# Recognition of a DUF3888 Domain by a Small Designed Protein

The target is a DUF3888 domain-containing protein from Bacillaceae, and the binder is a minibinder of 87 residues. Everything below, structures and outcomes alike, is computed; nothing has been measured in an assay.

Target sequence: MNHIFISFFITLGALLIHPPSCVAAEQKTLEVDSRELQLQDLLMVYLNQTINHDIQHYYSKYMVKNVSVYPYQVHFVKIERLNGFRGFDFKVVMDVSPVVGPHISVGEDRLTYEISFLTPEKAKLLKFEHLKTYPLPNQWRKAIKNPL

Starting binder sequence: MSKIKKVKRVEDDDYENVEAYLLELSDGSKVYYYIFYDEDRDVWYLIAAYEDKYGIAIRADTYFLKSYEDAMKQMKKTAREAEKEVQ

Predicted starting complex, target first:
Amino acid sequence: MNHIFISFFITLGALLIHPPSCVAAEQKTLEVDSRELQLQDLLMVYLNQTINHDIQHYYSKYMVKNVSVYPYQVHFVKIERLNGFRGFDFKVVMDVSPVVGPHISVGEDRLTYEISFLTPEKAKLLKFEHLKTYPLPNQWRKAIKNPL
Amino acid sequence: MSKIKKVKRVEDDDYENVEAYLLELSDGSKVYYYIFYDEDRDVWYLIAAYEDKYGIAIRADTYFLKSYEDAMKQMKKTAREAEKEVQ
């Protein structure tokens, strides 16, 4: 079941800046069950519910149907430690690709969380940015309450 | 290739006019296939949604096909590939 790595063939990674070399290096990293991938997936076990809550809250104004984010649809953009070396206060920026029904993409959103021992429910939403809206197939027109 | 079974994936109107199929893989994981037509674009969708053995969605691929027959062919092709990958 490691075949979901296709969604991580994004041409830009946090470790590399230059496109041709970066693409090759990132594909190798994404094709390996690396410590980084394992830690990201582990974190998603704890964050997925919070992400879905915040996504559903945003989309409730625009959609009559529930919008979901699955763990494979989350891309970490930035992880920043806020309170010094070995501190446990983190700012995490992630891009997500919410869906309706049978995994029909509705948009792209960027969520910024603070994660620390003091944040409620392990994560506090600092910022929500709606980046893109995708048109839905005709059958899901009834899912739209208000256009974005 | 194992049998792909037509199934009723869900309740209610969300899946009205959507055909659903299930492939159970030898490692306990599953692939759900959804086939439907988009009148606005005049195109057939095939969505292959992969679940691990605990029912967690781990990947989904979308294909755009010119006909229902092409969508069925693509589903069978991806099913064969999925069966090989778990062997």
């Amino acid at each position: 079941m490691n075949h979901i790595f296709i969604s991580f063939f994004i041409t830009l990674g946090a470790l590399l800046i230059h496109p041709p070399s970066c693409v090759a290096a990132e594909q190798k990293t994404l094709e390996v069950d690396s410590r980084e991938l394992q830690l990201q997936d582990l974190l998603m076990v704890y964050l997925n519910q919070t992400i879905n809550h915040d996504i559903q809250h945003y989309y409730s104004k625009y959609m009559v149907k529930n919008v979901s984010v699955y763990p494979y649809q989350v891309h970490f953009v930035k992880i920043e430690r806020l309170n010094g070396f070995r501190g446990f206060d983190f700012k995490v920026v992630m891009d997500v690709s919410p869906v309706v029904g049978p995994h029909i993409s509705v948009g792209e959103d960027r969520l910024t969380y603070e994660i620390s021992f003091l944040t409620p429910e392990k994560a506090k939403l600092l910022k929500f940015e709606h980046l893109k809206t995708y048109p839905l197939p005709n059958q899901w027109r009834k899912a739209i309450k208000n256009p974005l | 290739m194992s049998k792909i079974k037509k199934v009723k994936r869900v309740e209610d109107d969300d899946y009205e006019n959507v055909e659903a199929y299930l492939l159970e893989l030898s490692d306990g994981s599953k692939v759900y296939y959804y086939i439907f037509y988009d009148e606005d674009r005049d195109v057939w969708y095939l969505i292959a949604a992969y679940e691990d053995k605990y029912g967690i969605a781990i990947r989904a691929d979308t294909y755009f096909l010119k006909s229902y027959e092409d969508a069925m062919k693509q589903m069978k092709k991806t099913a064969r590939e999925a069966e090989k990958e778990v062997q």

In the starting model, the binder meets the target with an early loop and the faces of strands 2, 3 and 4. Asp14 of the loop lies against the target's Lys65, Tyr15 against Gly101 and Pro102, and Val18 against Trp140. On strand 2, Phe36 sits among the target's Ile104, Pro137 and Trp140, Tyr34 covers Pro102, and Asp38 rests on Pro137, while the backbone of Tyr37 hydrogen-bonds to Gln139. On strand 3, Tyr45 meets Pro137 and Ile47 meets Pro102. Farther along, Ala57 touches the target's Tyr70 and Ala60 its His103. Each candidate below is compared with the working design, the best found up to that point.

## Serine in place of Arg41

Arg41 lies in the loop after strand 2. Modeling suggests that, upon mutation to serine, the binder gains affinity for the target, so serine is carried forward. Arginine only grazes the target's Pro135 and Pro137, and serine has no steady contact. A likely reason is that a charged side chain gains little beside prolines. The pose also shifts: the backbone hydrogen bond to Gln139 passes from Tyr37 to Asp14.

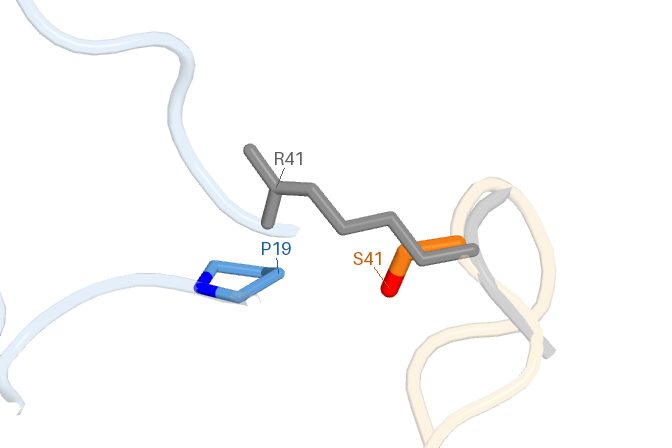
Serine (orange) in place of the binder's Arg41 (gray), with the target's Pro19 in blue and the old binder laid onto the new pose. Dashes in these pictures mark polar contacts in a single prediction; the text goes by what most predictions agree on, which may be fewer bonds.

## Alanine in place of Leu23, aspartate in place of Ala57

Leu23 is on strand 1, and Ala57 is in the loop before strand 4. With both mutations, binding is predicted to weaken, and the working design stands. Position 23 has no steady target contact before or after. Asp57 keeps Tyr70 and adds the target's His103, so the contacts do not explain the loss, and neither mutation can be singled out.

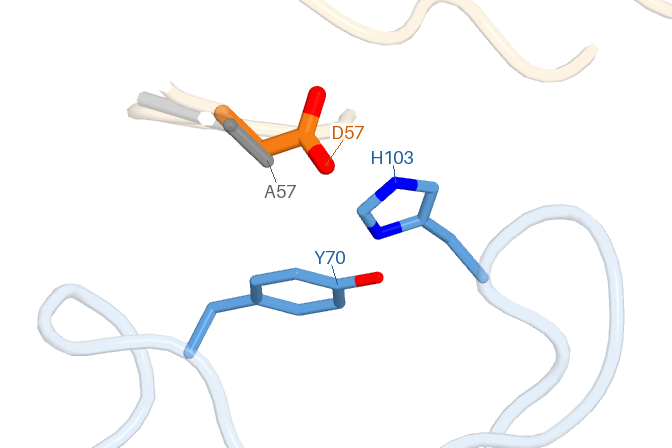
Aspartate in place of the binder's Ala57, with the target's Tyr70 and His103.

## Phenylalanine in place of Val18, leucine in place of Tyr45

Val18 is in the early loop and Tyr45 on strand 3. Within the binder, this pair of changes is predicted to decrease affinity for the target, and it is not kept. Phe18 still lies against the target's Trp140, but Leu45 loses Pro137. Part of the cost may be the missing aromatic ring, since rings stack well on proline. The pose moves too, and Asp14 gives up its hydrogen bond to Gln139 while the backbone of Asn17 forms one.

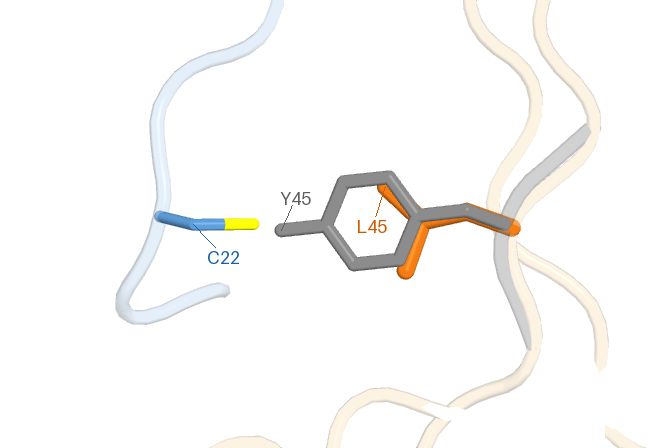
Leucine in place of the binder's Tyr45, with the target's Cys22 and the old binder laid onto the new pose.

## Proline in place of Val10, tryptophan in place of Tyr45, aspartate in place of Ala57

Val10 sits in a loop near the start of the chain. For this triple mutation, predicted binding to the target is lower, and the working design is unchanged. Position 10 has no steady target contact in either version. Trp45 keeps Pro137 and reaches Ile104, and Asp57 again touches both Tyr70 and His103. Against these gains, the backbone of Asp14 loses its hydrogen bond to Gln139, which may contribute to the result. The three mutations cannot be separated here.

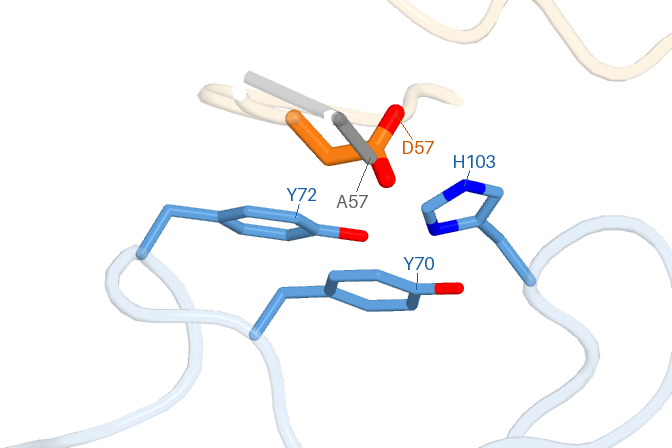
Aspartate in place of the binder's Ala57, with the target's Tyr70, Tyr72 and His103.

## Leucine in place of Phe36, isoleucine in place of Asp61

Phe36 is at the center of strand 2's contact face; Asp61, on strand 4, has no steady target contact. Together, leucine and isoleucine are predicted to be strongly unfavorable for binding, and both are dropped. The model does not settle on a trustworthy placement for this candidate, so there are no new contacts to read. One plausible contributor is the loss of the aromatic ring that fills the space between the target's Ile104, Pro137 and Trp140, though the change at 61 may also matter.

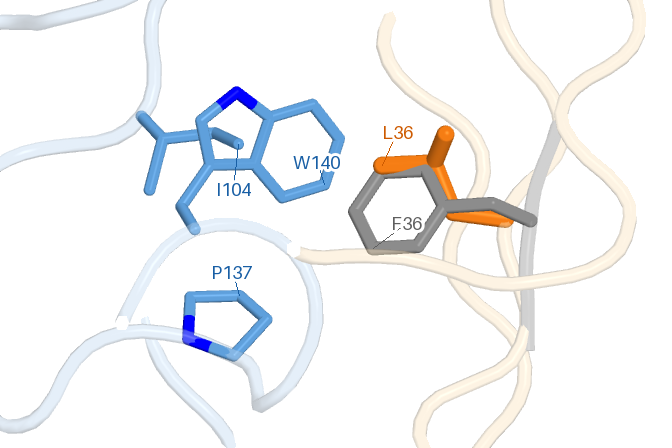
Leucine in place of the binder's Phe36, laid onto the earlier design's pose, with the target's Ile104, Pro137 and Trp140.

## Glutamine in place of Ile47

Ile47 is on strand 3, against the target's Pro102. Modeling suggests that, upon this single mutation, the binder loses affinity for the target, and isoleucine stays. Yet glutamine's side chain gains hydrogen bonds to the backbone of Pro102 and His103, and it also touches Ile104. The likely reason is that burying a polar side chain in a greasy spot costs more than those bonds return.

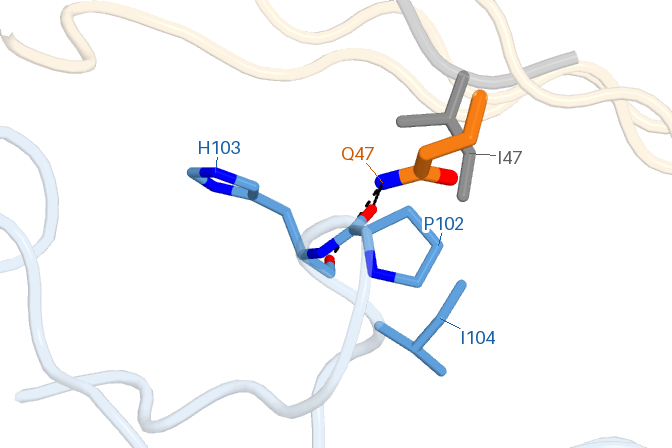
Glutamine in place of the binder's Ile47, with the target's Pro102, His103 and Ile104.

## Tryptophan in place of Tyr45, valine in place of Ala49

Both positions are on strand 3. With this pair, binding is predicted to improve, and both mutations enter the working design. Tyr45 meets only Pro137, whereas Trp45 covers Ile104 as well. Ala49 just grazes His103, and Val49 rests firmly on it. Larger nonpolar surfaces at both places fit the gain, but the two contributions are not separated.

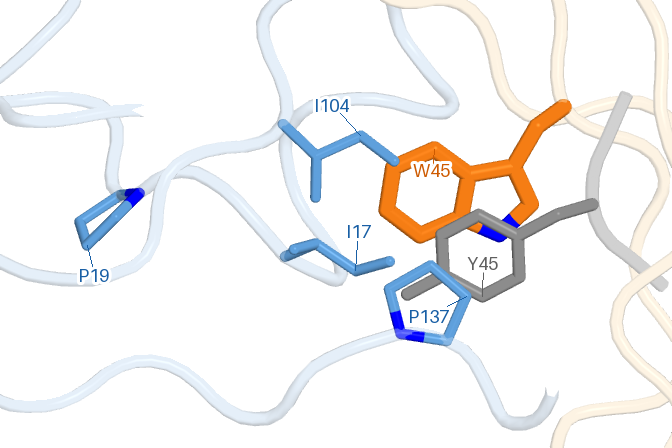
Tryptophan in place of the binder's Tyr45, with the target's Ile17, Pro19, Ile104 and Pro137.

## Glutamate in place of Asp12, threonine in place of Ile47

Asp12 is in the early loop. Within the binder, this double change is predicted to decrease affinity for the target greatly, and the working design keeps its aspartate and isoleucine. Asp12 has a slight contact with the target's Lys65, which Glu12 lacks. Ile47 lies on Pro102 and Ile104, while Thr47 only skims Pro102 and His103. Threonine's smaller, more polar side chain probably covers this nonpolar patch less well, although the change at 12 may share the blame.

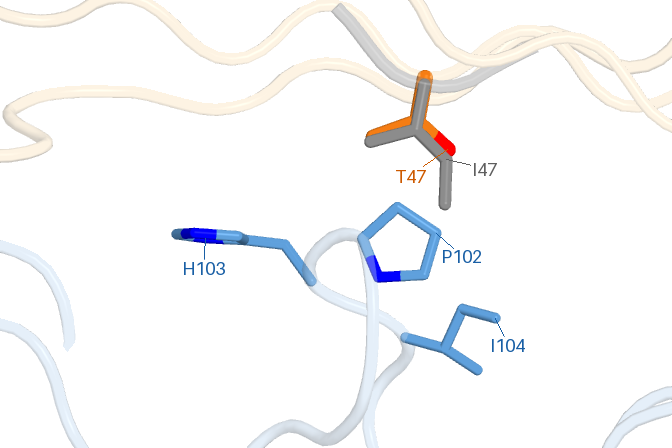
Threonine in place of the binder's Ile47, with the target's Pro102, His103 and Ile104.

## Threonine in place of Tyr50

Tyr50 is near the end of strand 3's contact region. For this mutation, predicted binding to the target is steady, and tyrosine is retained. Neither side chain has a steady target contact, which fits the small effect.

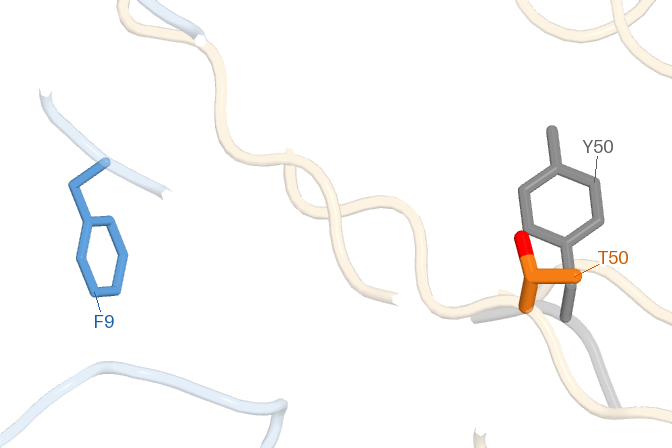
Threonine in place of the binder's Tyr50, with the target's Phe9.

## Phenylalanine in place of Tyr34, glutamine in place of Glu81

Tyr34 is on strand 2, and Glu81 is on the helix, away from the target. The pair is predicted to have no real effect on binding, and neither is adopted. Phe34 covers the target's Pro102 just as Tyr34 does, which suggests that the ring matters here more than the hydroxyl.

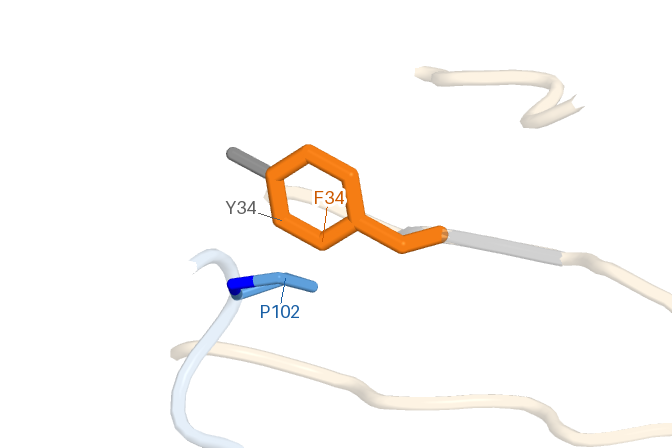
Phenylalanine in place of the binder's Tyr34, with the target's Pro102 and the old binder laid onto the new pose.

## Arginine in place of Asp13, leucine in place of Arg59

Asp13 is in the early loop and Arg59 on strand 4. Modeling suggests that, upon these two mutations, the binder retains its affinity for the target, and the working design stays as it is. Asp13's faint contact with the target's Lys142 disappears, and position 59 grazes Tyr72 with either side chain. Contacts this slight probably carry little weight.

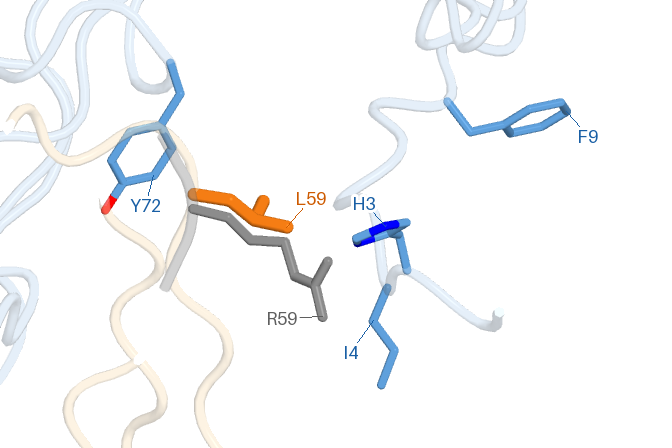
Leucine in place of the binder's Arg59, with the target's His3, Ile4, Phe9 and Tyr72.

## Leucine in place of Glu85

Glu85 is on the helix near the end of the chain. With leucine there, binding is predicted to hold steady, and glutamate remains. The only change at this position is the loss of a marginal touch on the target's Met1, so a small effect is unsurprising.

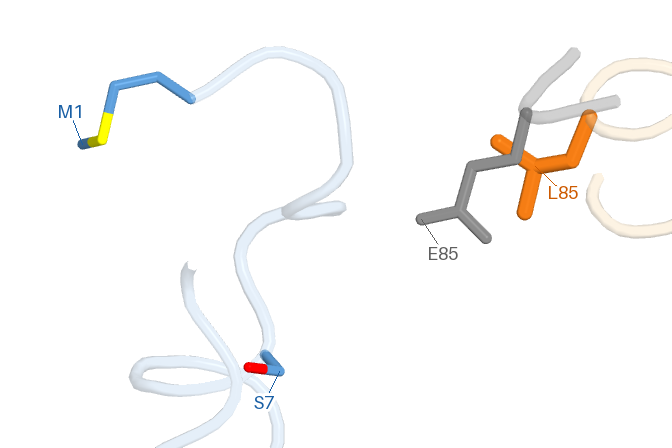
Leucine in place of the binder's Glu85, with the target's Met1 and Ser7.

## Glutamate in place of Asp61, tyrosine in place of Phe64

Both positions are on strand 4. Within the binder, the double change is not predicted to alter affinity for the target, and the original residues stay. Glu61 keeps the negative charge and, like Asp61, has no steady target contact. Tyr64 gains only a glancing touch on the target's His18.

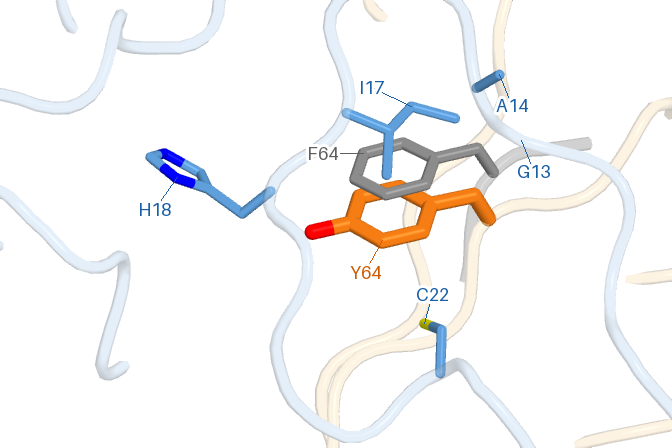
Tyrosine in place of the binder's Phe64, with the target's Gly13, Ala14, Ile17, His18 and Cys22.

## Proline in place of Arg9, valine in place of Ala20, aspartate in place of Ala57

Arg9 is in the first loop and Ala20 on strand 1. For this triple mutation, predicted binding to the target is higher, and all three are carried forward. Positions 9 and 20 have no steady target contact before or after. Asp57 keeps Tyr70, adds His103 and now hydrogen-bonds to that histidine. This polar pairing may help, even though Phe36 loses its contact with Ile104, but the candidate does not isolate it.

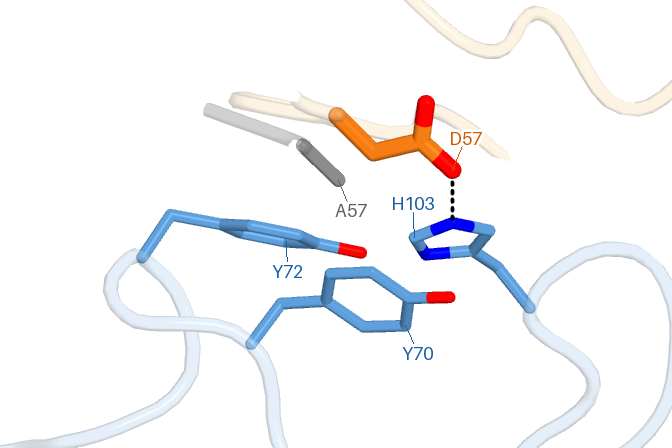
Aspartate in place of the binder's Ala57, with the target's Tyr70, Tyr72 and His103.

## Phenylalanine in place of Ile56, valine in place of Ile58

These positions flank Asp57, one in the loop and one on strand 4. The pair is predicted to be favorable for binding, and both mutations join the working design. The contacts offer no clear reason: position 56 has no steady target contact with either residue, and position 58 only brushes Tyr72 in both versions.

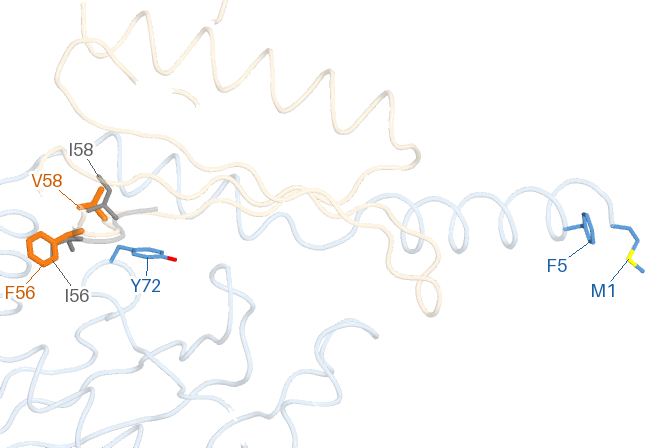
Valine in place of the binder's Ile58 and phenylalanine in place of Ile56, with the target's Met1, Phe5 and Tyr72.

## Isoleucine in place of Val43, alanine in place of Asp57

Val43 is on strand 3, without a steady target contact. Modeling suggests that, upon these mutations, the binder loses affinity for the target, and the working design keeps valine and aspartate. Ile43 makes no steady contact either. Ala57 still touches Tyr70 but gives up His103 and the hydrogen bond to it, a loss that may underlie the result.

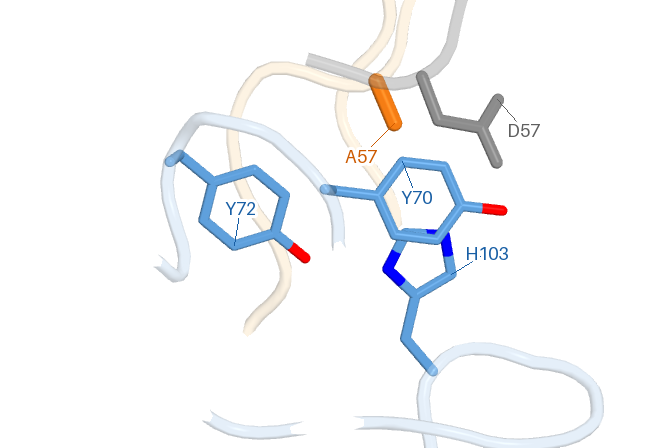
Alanine in place of the binder's Asp57, with the target's Tyr70, Tyr72 and His103.

## The best design

The best design is the one carrying Pro9, Val20, Ser41, Trp45, Val49, Phe56, Asp57 and Val58. It is predicted to bind far better than the starting design, with a confidently modeled interface.

Final binder sequence: MSKIKKVKPVEDDDYENVEVYLLELSDGSKVYYYIFYDEDSDVWWLIAVYEDKYGFDVRADTYFLKSYEDAMKQMKKTAREAEKEVQ

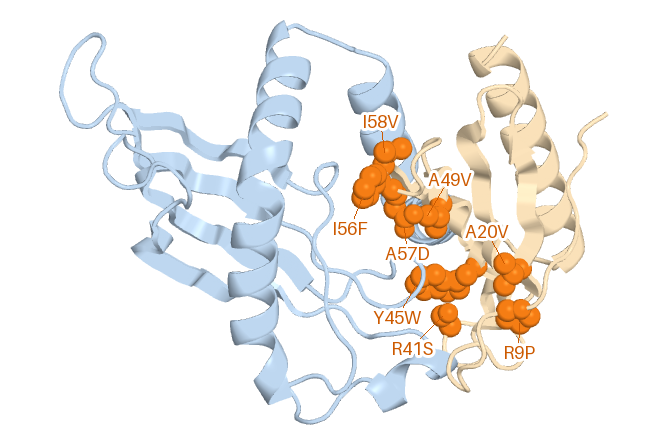
The whole complex, target in pale blue and binder in pale orange, with the side chains that differ from the starting design as orange spheres.

## What this target wants from a binder

The predictions favor a nonpolar, largely aromatic center. Phe36 lies on the target's Pro137 and Trp140, and Trp45 on Ile104 and Pro137. Tryptophan at 45 appears in both a weaker and a stronger candidate, so its value depends on its companions. Position 34 wants a ring over Pro102, with or without a hydroxyl. Position 47 favors isoleucine: glutamine alone weakens predicted binding despite new hydrogen bonds, and threonine is part of a much weaker pair.

Around that center, charge suits the target's basic residues. In the best design, Asp12 and Asp14 form salt bridges with Lys65, and Asp40 forms one with Arg141. Near His103, Val49 offers nonpolar contact and Asp57 a hydrogen bond. Aspartate at 57 is not a reliable gain by itself, since it also occurs in two weaker candidates, but removing it from the later design, together with a change at 43, accompanies a loss.

The predictions advise against polar side chains at 47 and, more tentatively, against trading the aromatic rings at 36 and 45 for leucine. Positions with little or no contact, such as 50 and 85, tolerate the changes tried, yet the gain from the pair at 56 and 58 shows that visible contacts do not account for everything.